# Antibiotic biosynthesis monooxygenase: working through a minibinder's mutations

The target is an antibiotic biosynthesis monooxygenase from Gammaproteobacteria, possibly one domain of a longer protein.

Target sequence: MQILEGLEAPYYAVIFSARASADQTDYETTIGRMLELVADMPGFLGVESAHDESGEVVVSYWRDEDAILGWKRHVEHRAAQQRGRAQWYDAYAVRVARVERSYTFFAASG

Starting binder sequence: QRRRRYYIVNIPSGKRRRATYSLSASAEADSYEVRSLSRGKRLVRVRMGDSVLFILLLDVTEETIRRANRIIEEFVRRASQ

Modelled complex:
Amino acid sequence: MQILEGLEAPYYAVIFSARASADQTDYETTIGRMLELVADMPGFLGVESAHDESGEVVVSYWRDEDAILGWKRHVEHRAAQQRGRAQWYDAYAVRVARVERSYTFFAASG
Amino acid sequence: QRRRRYYIVNIPSGKRRRATYSLSASAEADSYEVRSLSRGKRLVRVRMGDSVLFILLLDVTEETIRRANRIIEEFVRRASQ
Repeated sequence: MQILEGLEAPYYAVIFSARASADQTDYETTIGRMLELVADMPGFLGVESAHDESGEVVVSYWRDEDAILGWKRHVEHRAAQQRGRAQWYDAYAVRVARVERSYTFFAASG
Repeated sequence: QRRRRYYIVNIPSGKRRRATYSLSASAEADSYEVRSLSRGKRLVRVRMGDSVLFILLLDVTEETIRRANRIIEEFVRRASQ
């Protein structure tokens, strides 16, 4: 799992937690397309995620709330979210938080 | 269709060096794809069995390529054990 560093507070986190359904058709292709699009979104700072067979936690980081709104309103992202509600997820939560302080730790590298 | 395990790594812009470098394909990967994105960004997808790694390179430099190649090699090595 990647741990991002160099983020200077304050910034925003969008926390997506989801339980996967039995039907994951086109989910992998959609991950690729979303990464392609989000990479060019103004104010996108990066993403940390964990996925397994049961679901996922994805935290995306943003400079400000306008950046989050821009991504939320993106037509293809909205379509992916609608498809997720209909197909890929049995349950999910989205939480938006302002990060006031943060720290990172990396053990001595080899 | 079955859900795989997904790993997503984003490699941010690093120190500016050179813009031209090759990502090394892994002969041991089940699939390996590189897509060029706008503004010199790259999206790499690597599959090993039931695991998929996505790497988003936000800038292509000597440093970011070396980091991506190390991540790919480690992913393939761990998945093959």

Everything below, structures and binding effects alike, was computed rather than measured, and any of it could be wrong.

## 1. Y6->F with L43->S

Binder residue Y6, on the first strand, packed against the target's Y27, E28, I31 and H51. L43, on the third strand, covered G32 and L35. Judged against the parent sequence, Y6->F with L43->S was predicted to confer diminished binding to the target, so the parent stayed in place. F6 kept all four of Y6's neighbors, while S43 left G32 and L35 for a hydrogen bond and contact with E36. Trading a greasy side chain for a small polar one was the likelier cost, though the pair was never separated.

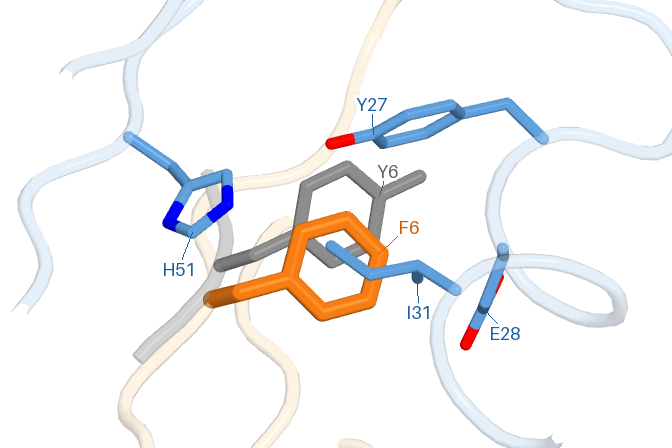
Close-up of Y6->F, with the old side chain in gray, the new one in orange and the target's Y27, E28, I31 and H51 in blue. Throughout, dashed lines are the polar contacts of just the one model drawn; some don't hold up in repeat predictions, and the text doesn't count them.

## 2. Y6->H with L43->Y

The same two binder positions changed again, from the same parent and the same starting contacts. For the mutant Y6->H, L43->Y, predicted target binding diminished, and the parent was kept. H6 held on to the target's Y27 and H51 but lost E28 and I31. Y43 still covered G32 and L35, and added E36 and a hydrogen bond to the backbone of G32. Histidine's smaller, more polar ring probably suited I31 less well than tyrosine's.

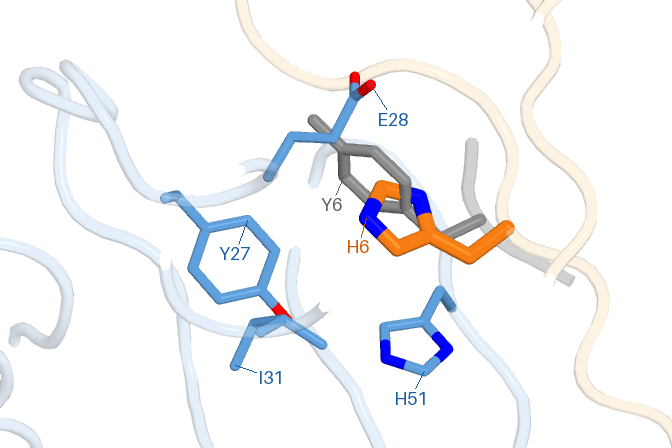
Close-up of Y6->H beside the target's Y27, E28, I31 and H51.

## 3. R35->Y with L58->V

R35, on the binder's second strand, formed a salt bridge with the target's E36. L58, in a loop, only grazed A39. If the parent was edited by R35->Y and L58->V, it was predicted to bind the target less strongly, and neither mutation was carried forward. Neither new side chain made a lasting contact with the target. Tyrosine has no positive charge to pair with E36, which may explain much of the loss.

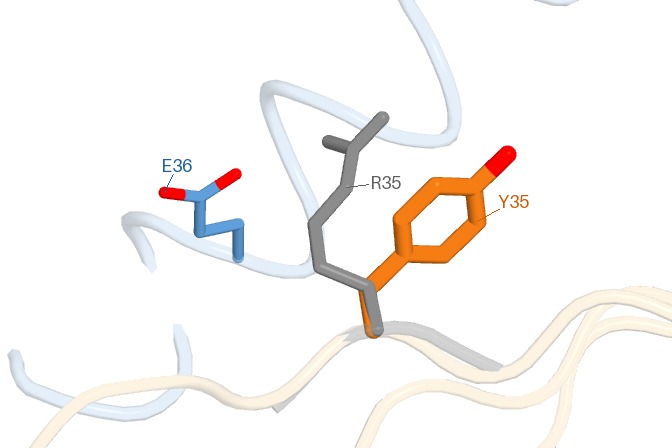
Close-up of R35->Y beside the target's E36.

## 4. N10->I with T20->P

N10, on the first strand, hydrogen-bonded to the target's Q2 through both backbone and side chain, and its side chain also reached the backbone of V47. T20, in a loop, touched nothing on the target. Judged against the parent sequence, N10->I with T20->P was predicted to confer improved binding, and the double mutant became the new parent. I10 kept the backbone hydrogen bond to Q2 and packed against V47, a sensible match of greasy with greasy. Y6 also gained a hydrogen bond to E28. P20 still had no target contact, so any contribution from it would have to be indirect.

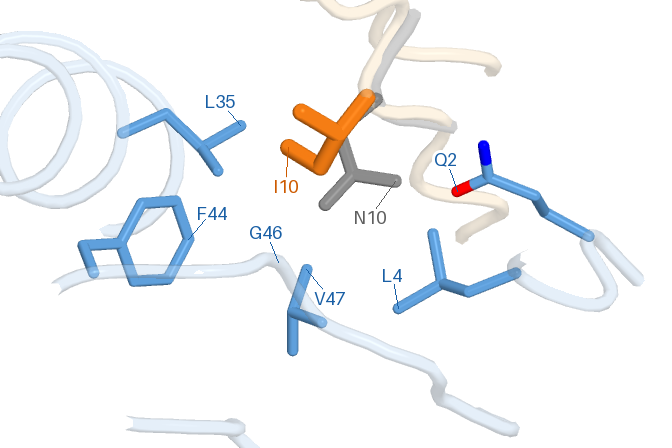
Close-up of N10->I beside the target's Q2, L4, L35, F44, G46 and V47.

## 5. Y6->S with L56->I

In the new parent, Y6 packed on the target's Y27, E28, I31 and H51 and hydrogen-bonded to E28. L56, on the fourth strand, packed on A39. For the mutant Y6->S, L56->I, predicted target binding diminished sharply, and the parent stood. S6 touched only H51, whereas I56 kept A39 and added L35. The binder's R3 also lost its hydrogen bonds to the backbones of D52 and G55. Serine is probably too small to replace an aromatic ring here.

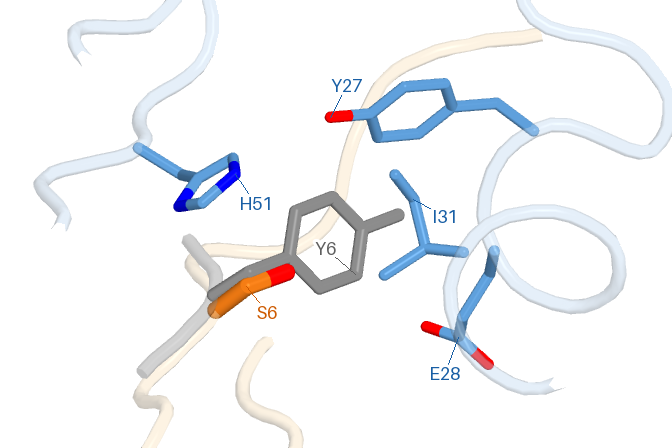
Close-up of Y6->S beside the target's Y27, E28, I31 and H51.

## 6. R35->E with K41->D

Both binder residues faced acids on the target: R35 paired with E36, and K41, on the third strand, paired with D40 while packing on A39. If the parent was edited by R35->E and K41->D, it was predicted to bind the target far less strongly, so it was left unchanged. The model gave no trustworthy placement for this mutant, so its new contacts can't be read. Putting acids opposite acids would be expected to cause repulsion.

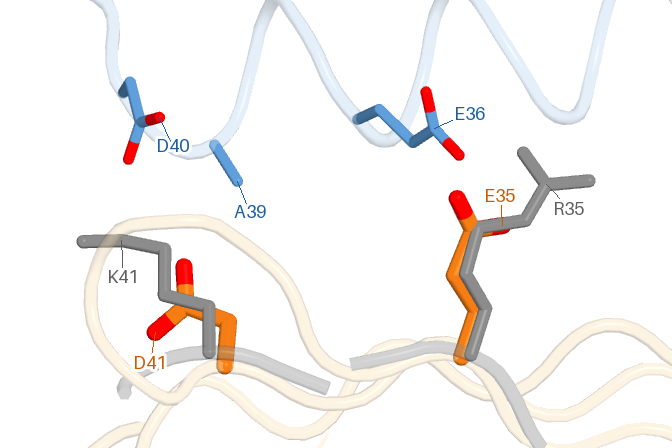
Close-up of K41->D and R35->E beside the target's E36, A39 and D40.

## 7. R3->V with S38->R

R3, in the binder's first loop, was heavily engaged. It packed on the target's A20, Q24, Y27, E53 and G55, hydrogen-bonded to Q24 and to the backbones of D52 and G55, and formed a salt bridge with E56. S38, on the second strand, hydrogen-bonded to D40. Judged against the parent sequence, R3->V with S38->R was predicted to confer about the same binding, and the parent was retained. V3 and R38 made only glancing contacts, with E28 and D40 respectively. The binder's R4 switched its salt bridge from E28 to E53, which may have offset part of the loss.

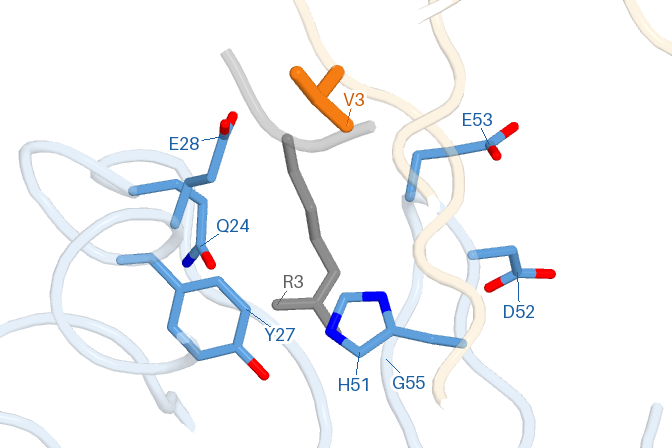
Close-up of R3->V beside the target's Q24, Y27, E28, H51, D52, E53 and G55.

## 8. Q1->R with I8->R

Q1, at the start of the binder, packed on the target's T25 and hydrogen-bonded to the backbone of D26. I8, on the first strand, packed on L35. For the mutant Q1->R, I8->R, predicted target binding diminished sharply, and the parent carried on. R1 found no lasting contact. R8 left L35, packed on I31 and V58, and made a salt bridge with E56. That new charge pair evidently didn't compensate, perhaps because a charged side chain fits poorly among greasy neighbors.

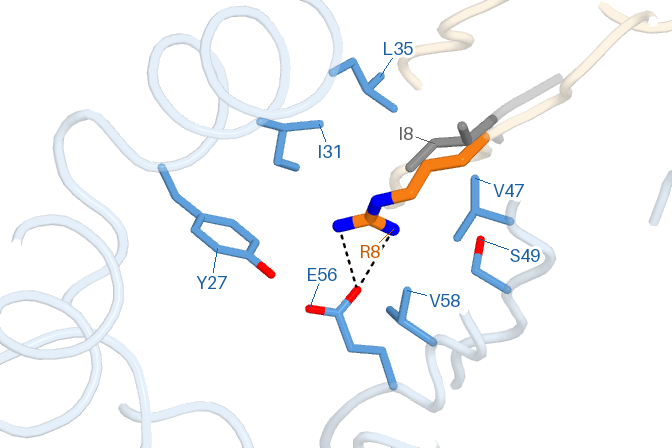
Close-up of I8->R beside the target's Y27, I31, L35, V47, S49, E56 and V58.

## 9. Y6->K with K41->R

Y6 still had its four packing partners and its hydrogen bond to the target's E28, and K41 its contact with A39 and salt bridge with D40. If the parent was edited by Y6->K and K41->R, it was predicted to bind the target far less strongly; it was not replaced. K6 packed only on Y27 and formed no salt bridge with nearby E28. R41 kept A39 and hydrogen-bonded to its backbone, but lost D40. Lysine's positive charge seems a poor substitute for tyrosine's ring.

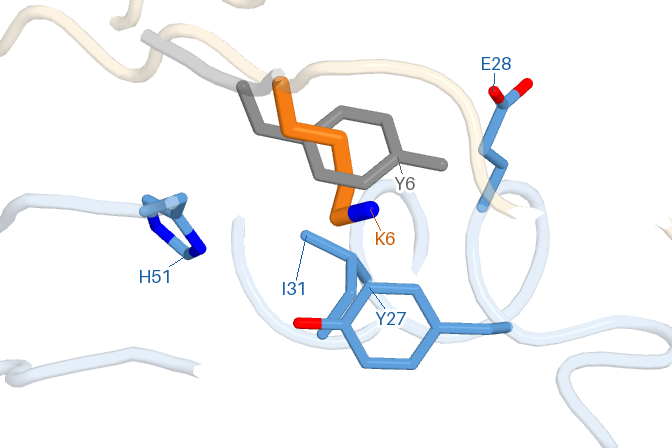
Close-up of Y6->K beside the target's Y27, E28, I31 and H51.

## 10. R4->V with R45->L

R4, in the first loop, and R45, on the third strand, both formed salt bridges with the target's E28. Judged against the parent sequence, R4->V with R45->L was predicted to confer much weaker binding, and the parent survived. Neither V4 nor L45 made a lasting contact. The binder's R47 picked up a salt bridge with E28, but that didn't rescue the design. Removing two positive charges near an acid is the plainest explanation.

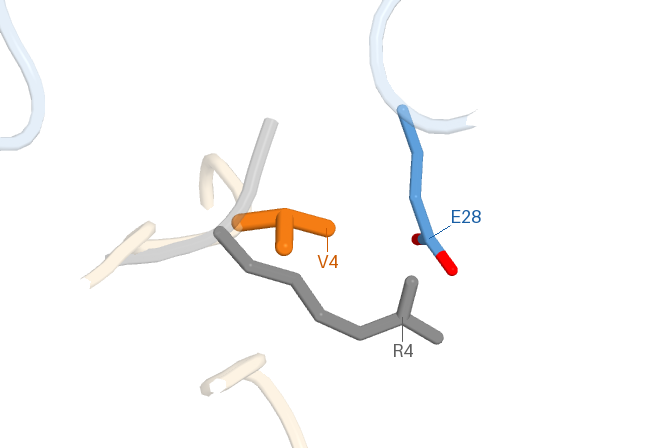
Close-up of R4->V beside the target's E28.

## 11. S38->A with L56->F

S38 hydrogen-bonded to the target's D40, and L56 packed on A39. For the mutant S38->A, L56->F, predicted target binding diminished sharply, with no change of parent. A38 touched nothing, while F56 packed on E36 and A39. Nearby, the binder's K41 lost A39, L43 lost L35 and F54 lost G32. The bulkier phenylalanine may have disturbed those neighbors, though the pair doesn't prove it.

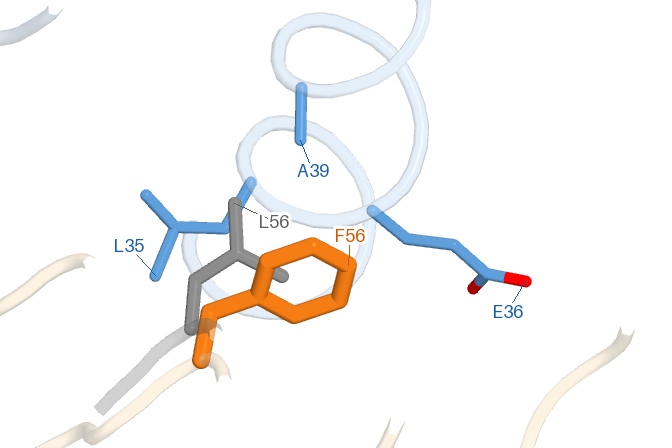
Close-up of L56->F beside the target's L35, E36 and A39.

## 12. I8->L with K41->E

I8 packed on the target's L35, and K41 packed on A39 and paired with D40. If the parent was edited by I8->L and K41->E, it was predicted to bind the target far less strongly, and the parent remained. No reliable pose came out, so the contacts can't say what failed. I8->L is a mild swap between greasy residues; K41->E puts a negative charge near D40 and looks the likelier problem.

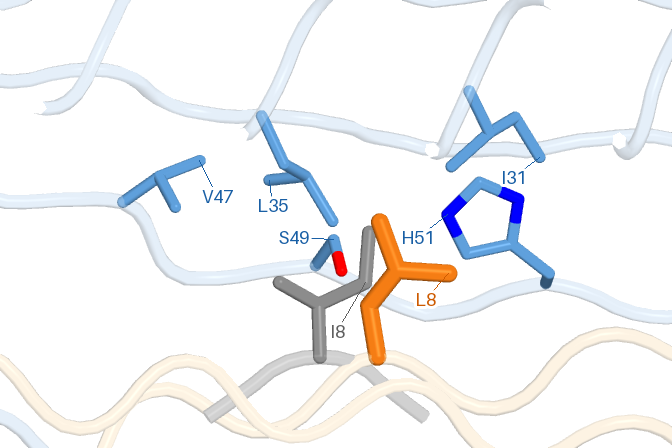
Close-up of I8->L beside the target's I31, L35, V47, S49 and H51.

## 13. R3->T with Y6->R

This pair altered two well-connected binder residues: R3, with its salt bridge to the target's E56 and its hydrogen bonds to Q24, D52 and G55, and Y6, packed on Y27, E28, I31 and H51. Judged against the parent sequence, R3->T with Y6->R was predicted to confer much weaker binding, and the parent was kept. T3 had no lasting contact. R6 took over the salt bridge with E56 and still packed on I31 and H51, but lost Y27 and E28. One relocated charge probably couldn't cover for both side chains.

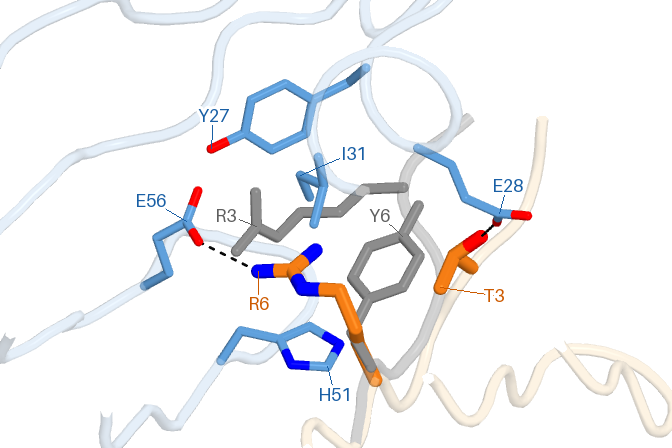
Close-up of R3->T and Y6->R, the old binder laid onto the new pose, with the target's Y27, E28, I31, H51 and E56.

## 14. R3->M with I8->A

R3 made the same broad set of contacts, and I8 packed on the target's L35. For the mutant R3->M, I8->A, predicted target binding diminished sharply, and the parent was untouched. Again there was no dependable pose to interpret. Methionine removes a positive charge and alanine removes greasy bulk, so either could have contributed.

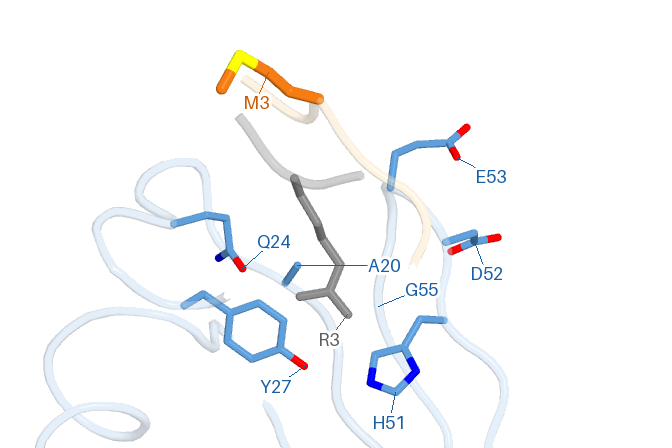
Close-up of R3->M, the variant laid onto the earlier design's pose, with the target's A20, Q24, Y27, H51, D52, E53 and G55.

## 15. R3->L with L37->M

Besides R3 and its network, this candidate changed L37, a second-strand residue packed on the target's E36. If the parent was edited by R3->L and L37->M, it was predicted to bind the target less strongly, and it stayed the reference. L3 kept A20, Q24 and E53 but lost every hydrogen bond and the salt bridge with E56. M37 still packed on E36. Uncharged leucine can't pair with E56, which probably mattered more than the change at 37.

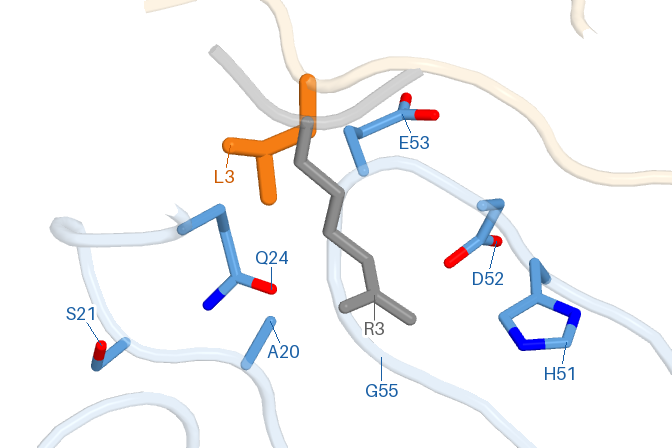
Close-up of R3->L beside the target's A20, S21, Q24, H51, D52, E53 and G55.

## 16. R3->W with F54->L

F54, on the fourth strand, packed on the target's E28, I31, G32 and L35; R3 had its usual contacts. Judged against the parent sequence, R3->W with F54->L was predicted to confer diminished binding, and the parent held. W3 packed only on D52 and E53, and L54 only on I31. Leucine's smaller side chain may have covered less of the greasy patch, but the loss of arginine's charge is just as plausible a cause.

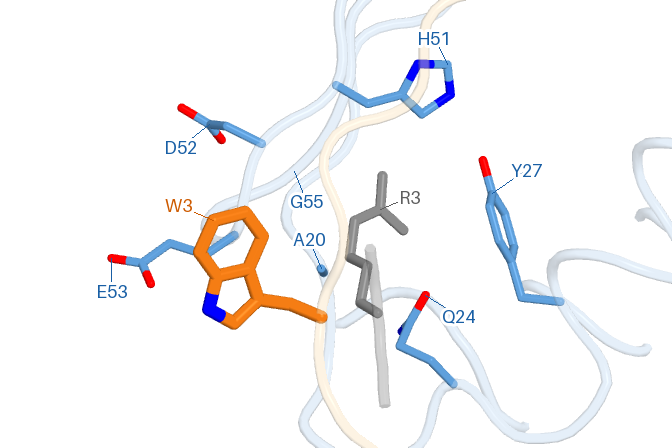
Close-up of R3->W beside the target's A20, Q24, Y27, H51, D52, E53 and G55.

## 17. R3->V with L56->F

Both mutations had appeared before with different partners. R3 again brought its full network, and L56 its packing on the target's A39. For the mutant R3->V, L56->F, predicted target binding diminished sharply, leaving the parent as it was. The pose was too uncertain to read. Since R3->V had been tolerated alongside S38->R, L56->F is the stronger suspect here, although the two may also interact.

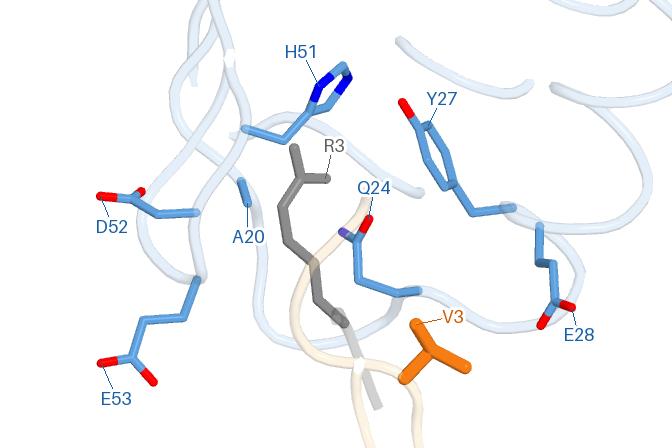
Close-up of R3->V beside the target's A20, Q24, Y27, E28, H51, D52 and E53.

## 18. R3->Y with K41->Y

Two positively charged binder residues became tyrosine: R3, paired with the target's E56, and K41, paired with D40 and packed on A39. If the parent was edited by R3->Y and K41->Y, it was predicted to bind the target far less strongly, so the parent was retained. Y3 packed only on E53. Y41 kept A39 and hydrogen-bonded to its backbone, but the link to D40 was gone. Losing two positive charges against an acidic surface likely hurt.

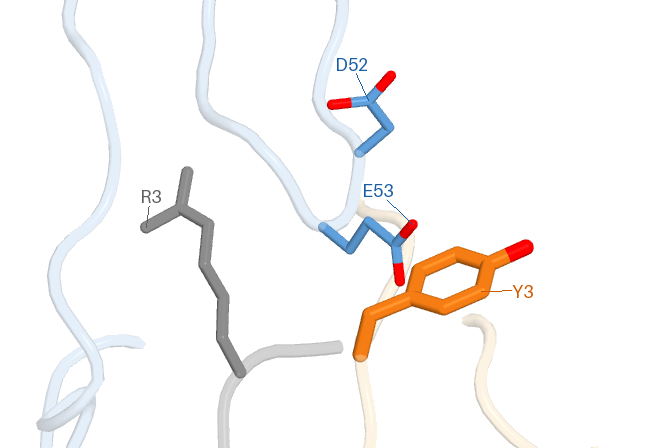
Close-up of R3->Y, the old binder laid onto the new pose, with the target's D52 and E53.

## 19. S36->D with S38->G

S36, on the second strand, had no lasting target contact, and S38 hydrogen-bonded to the target's D40. Judged against the parent sequence, S36->D with S38->G was predicted to confer improved binding, and the double mutant became the parent. Neither D36 nor G38 touched the target, and K41 lost its salt bridge with D40. Meanwhile, I8 gained I31, and I10 gained F44 and G46. The extra greasy packing may have helped, but the contacts don't show how these mutations produced it.

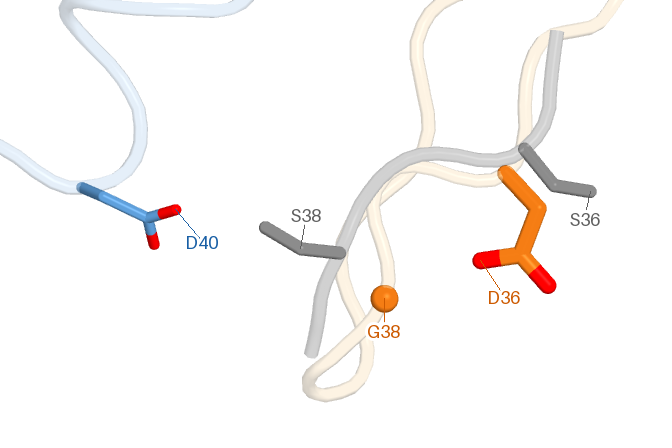
Close-up of S38->G and S36->D beside the target's D40.

## The final design

The best design combined N10->I, T20->P, S36->D and S38->G, and was predicted to bind far more strongly than the starting binder.

Final binder sequence: QRRRRYYIVIIPSGKRRRAPYSLSASAEADSYEVRDLGRGKRLVRVRMGDSVLFILLLDVTEETIRRANRIIEEFVRRASQ

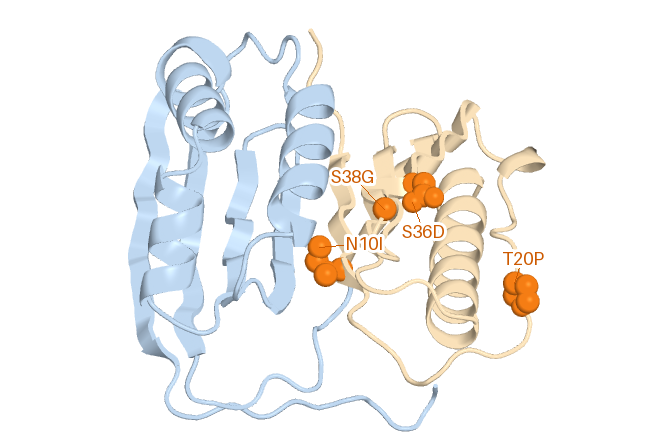
The whole final complex, with the target in pale blue, the binder in pale orange and the side chains that differ from the start as orange spheres.

## What this target wants from a binder

The predictions favor a greasy center ringed by positive charge. In the center, the binder's I8, L43 and F54 meet the target's I31, G32 and L35, I10 meets F44, G46 and V47, and L56 sits on A39. Greasy side chains suit these positions, but size seems to matter: both candidates with F56 fell far behind. Position 6 favors tyrosine; F, H, S, K and R all came out weaker, though always with a second mutation.

Around that center, the target's E28, E36, E53 and E56 favor arginines at binder positions 4, 45, 35, 5 and 3. Position 3 carries a caveat, since valine was tolerated in one pairing. Lysine looks best at 41, where D, E, R and Y all came with large predicted losses, never in isolation. Its salt bridge with D40 doesn't seem essential, because the final design lacks it. The hydrogen bond from S38 to D40 also looks dispensable.

The predictions advise against acids facing the target's acidic patches, charge in the greasy center, and small replacements for Y6. The gains that came with P20 and D36, which touch nothing on the target, are a reminder that contacts don't explain everything.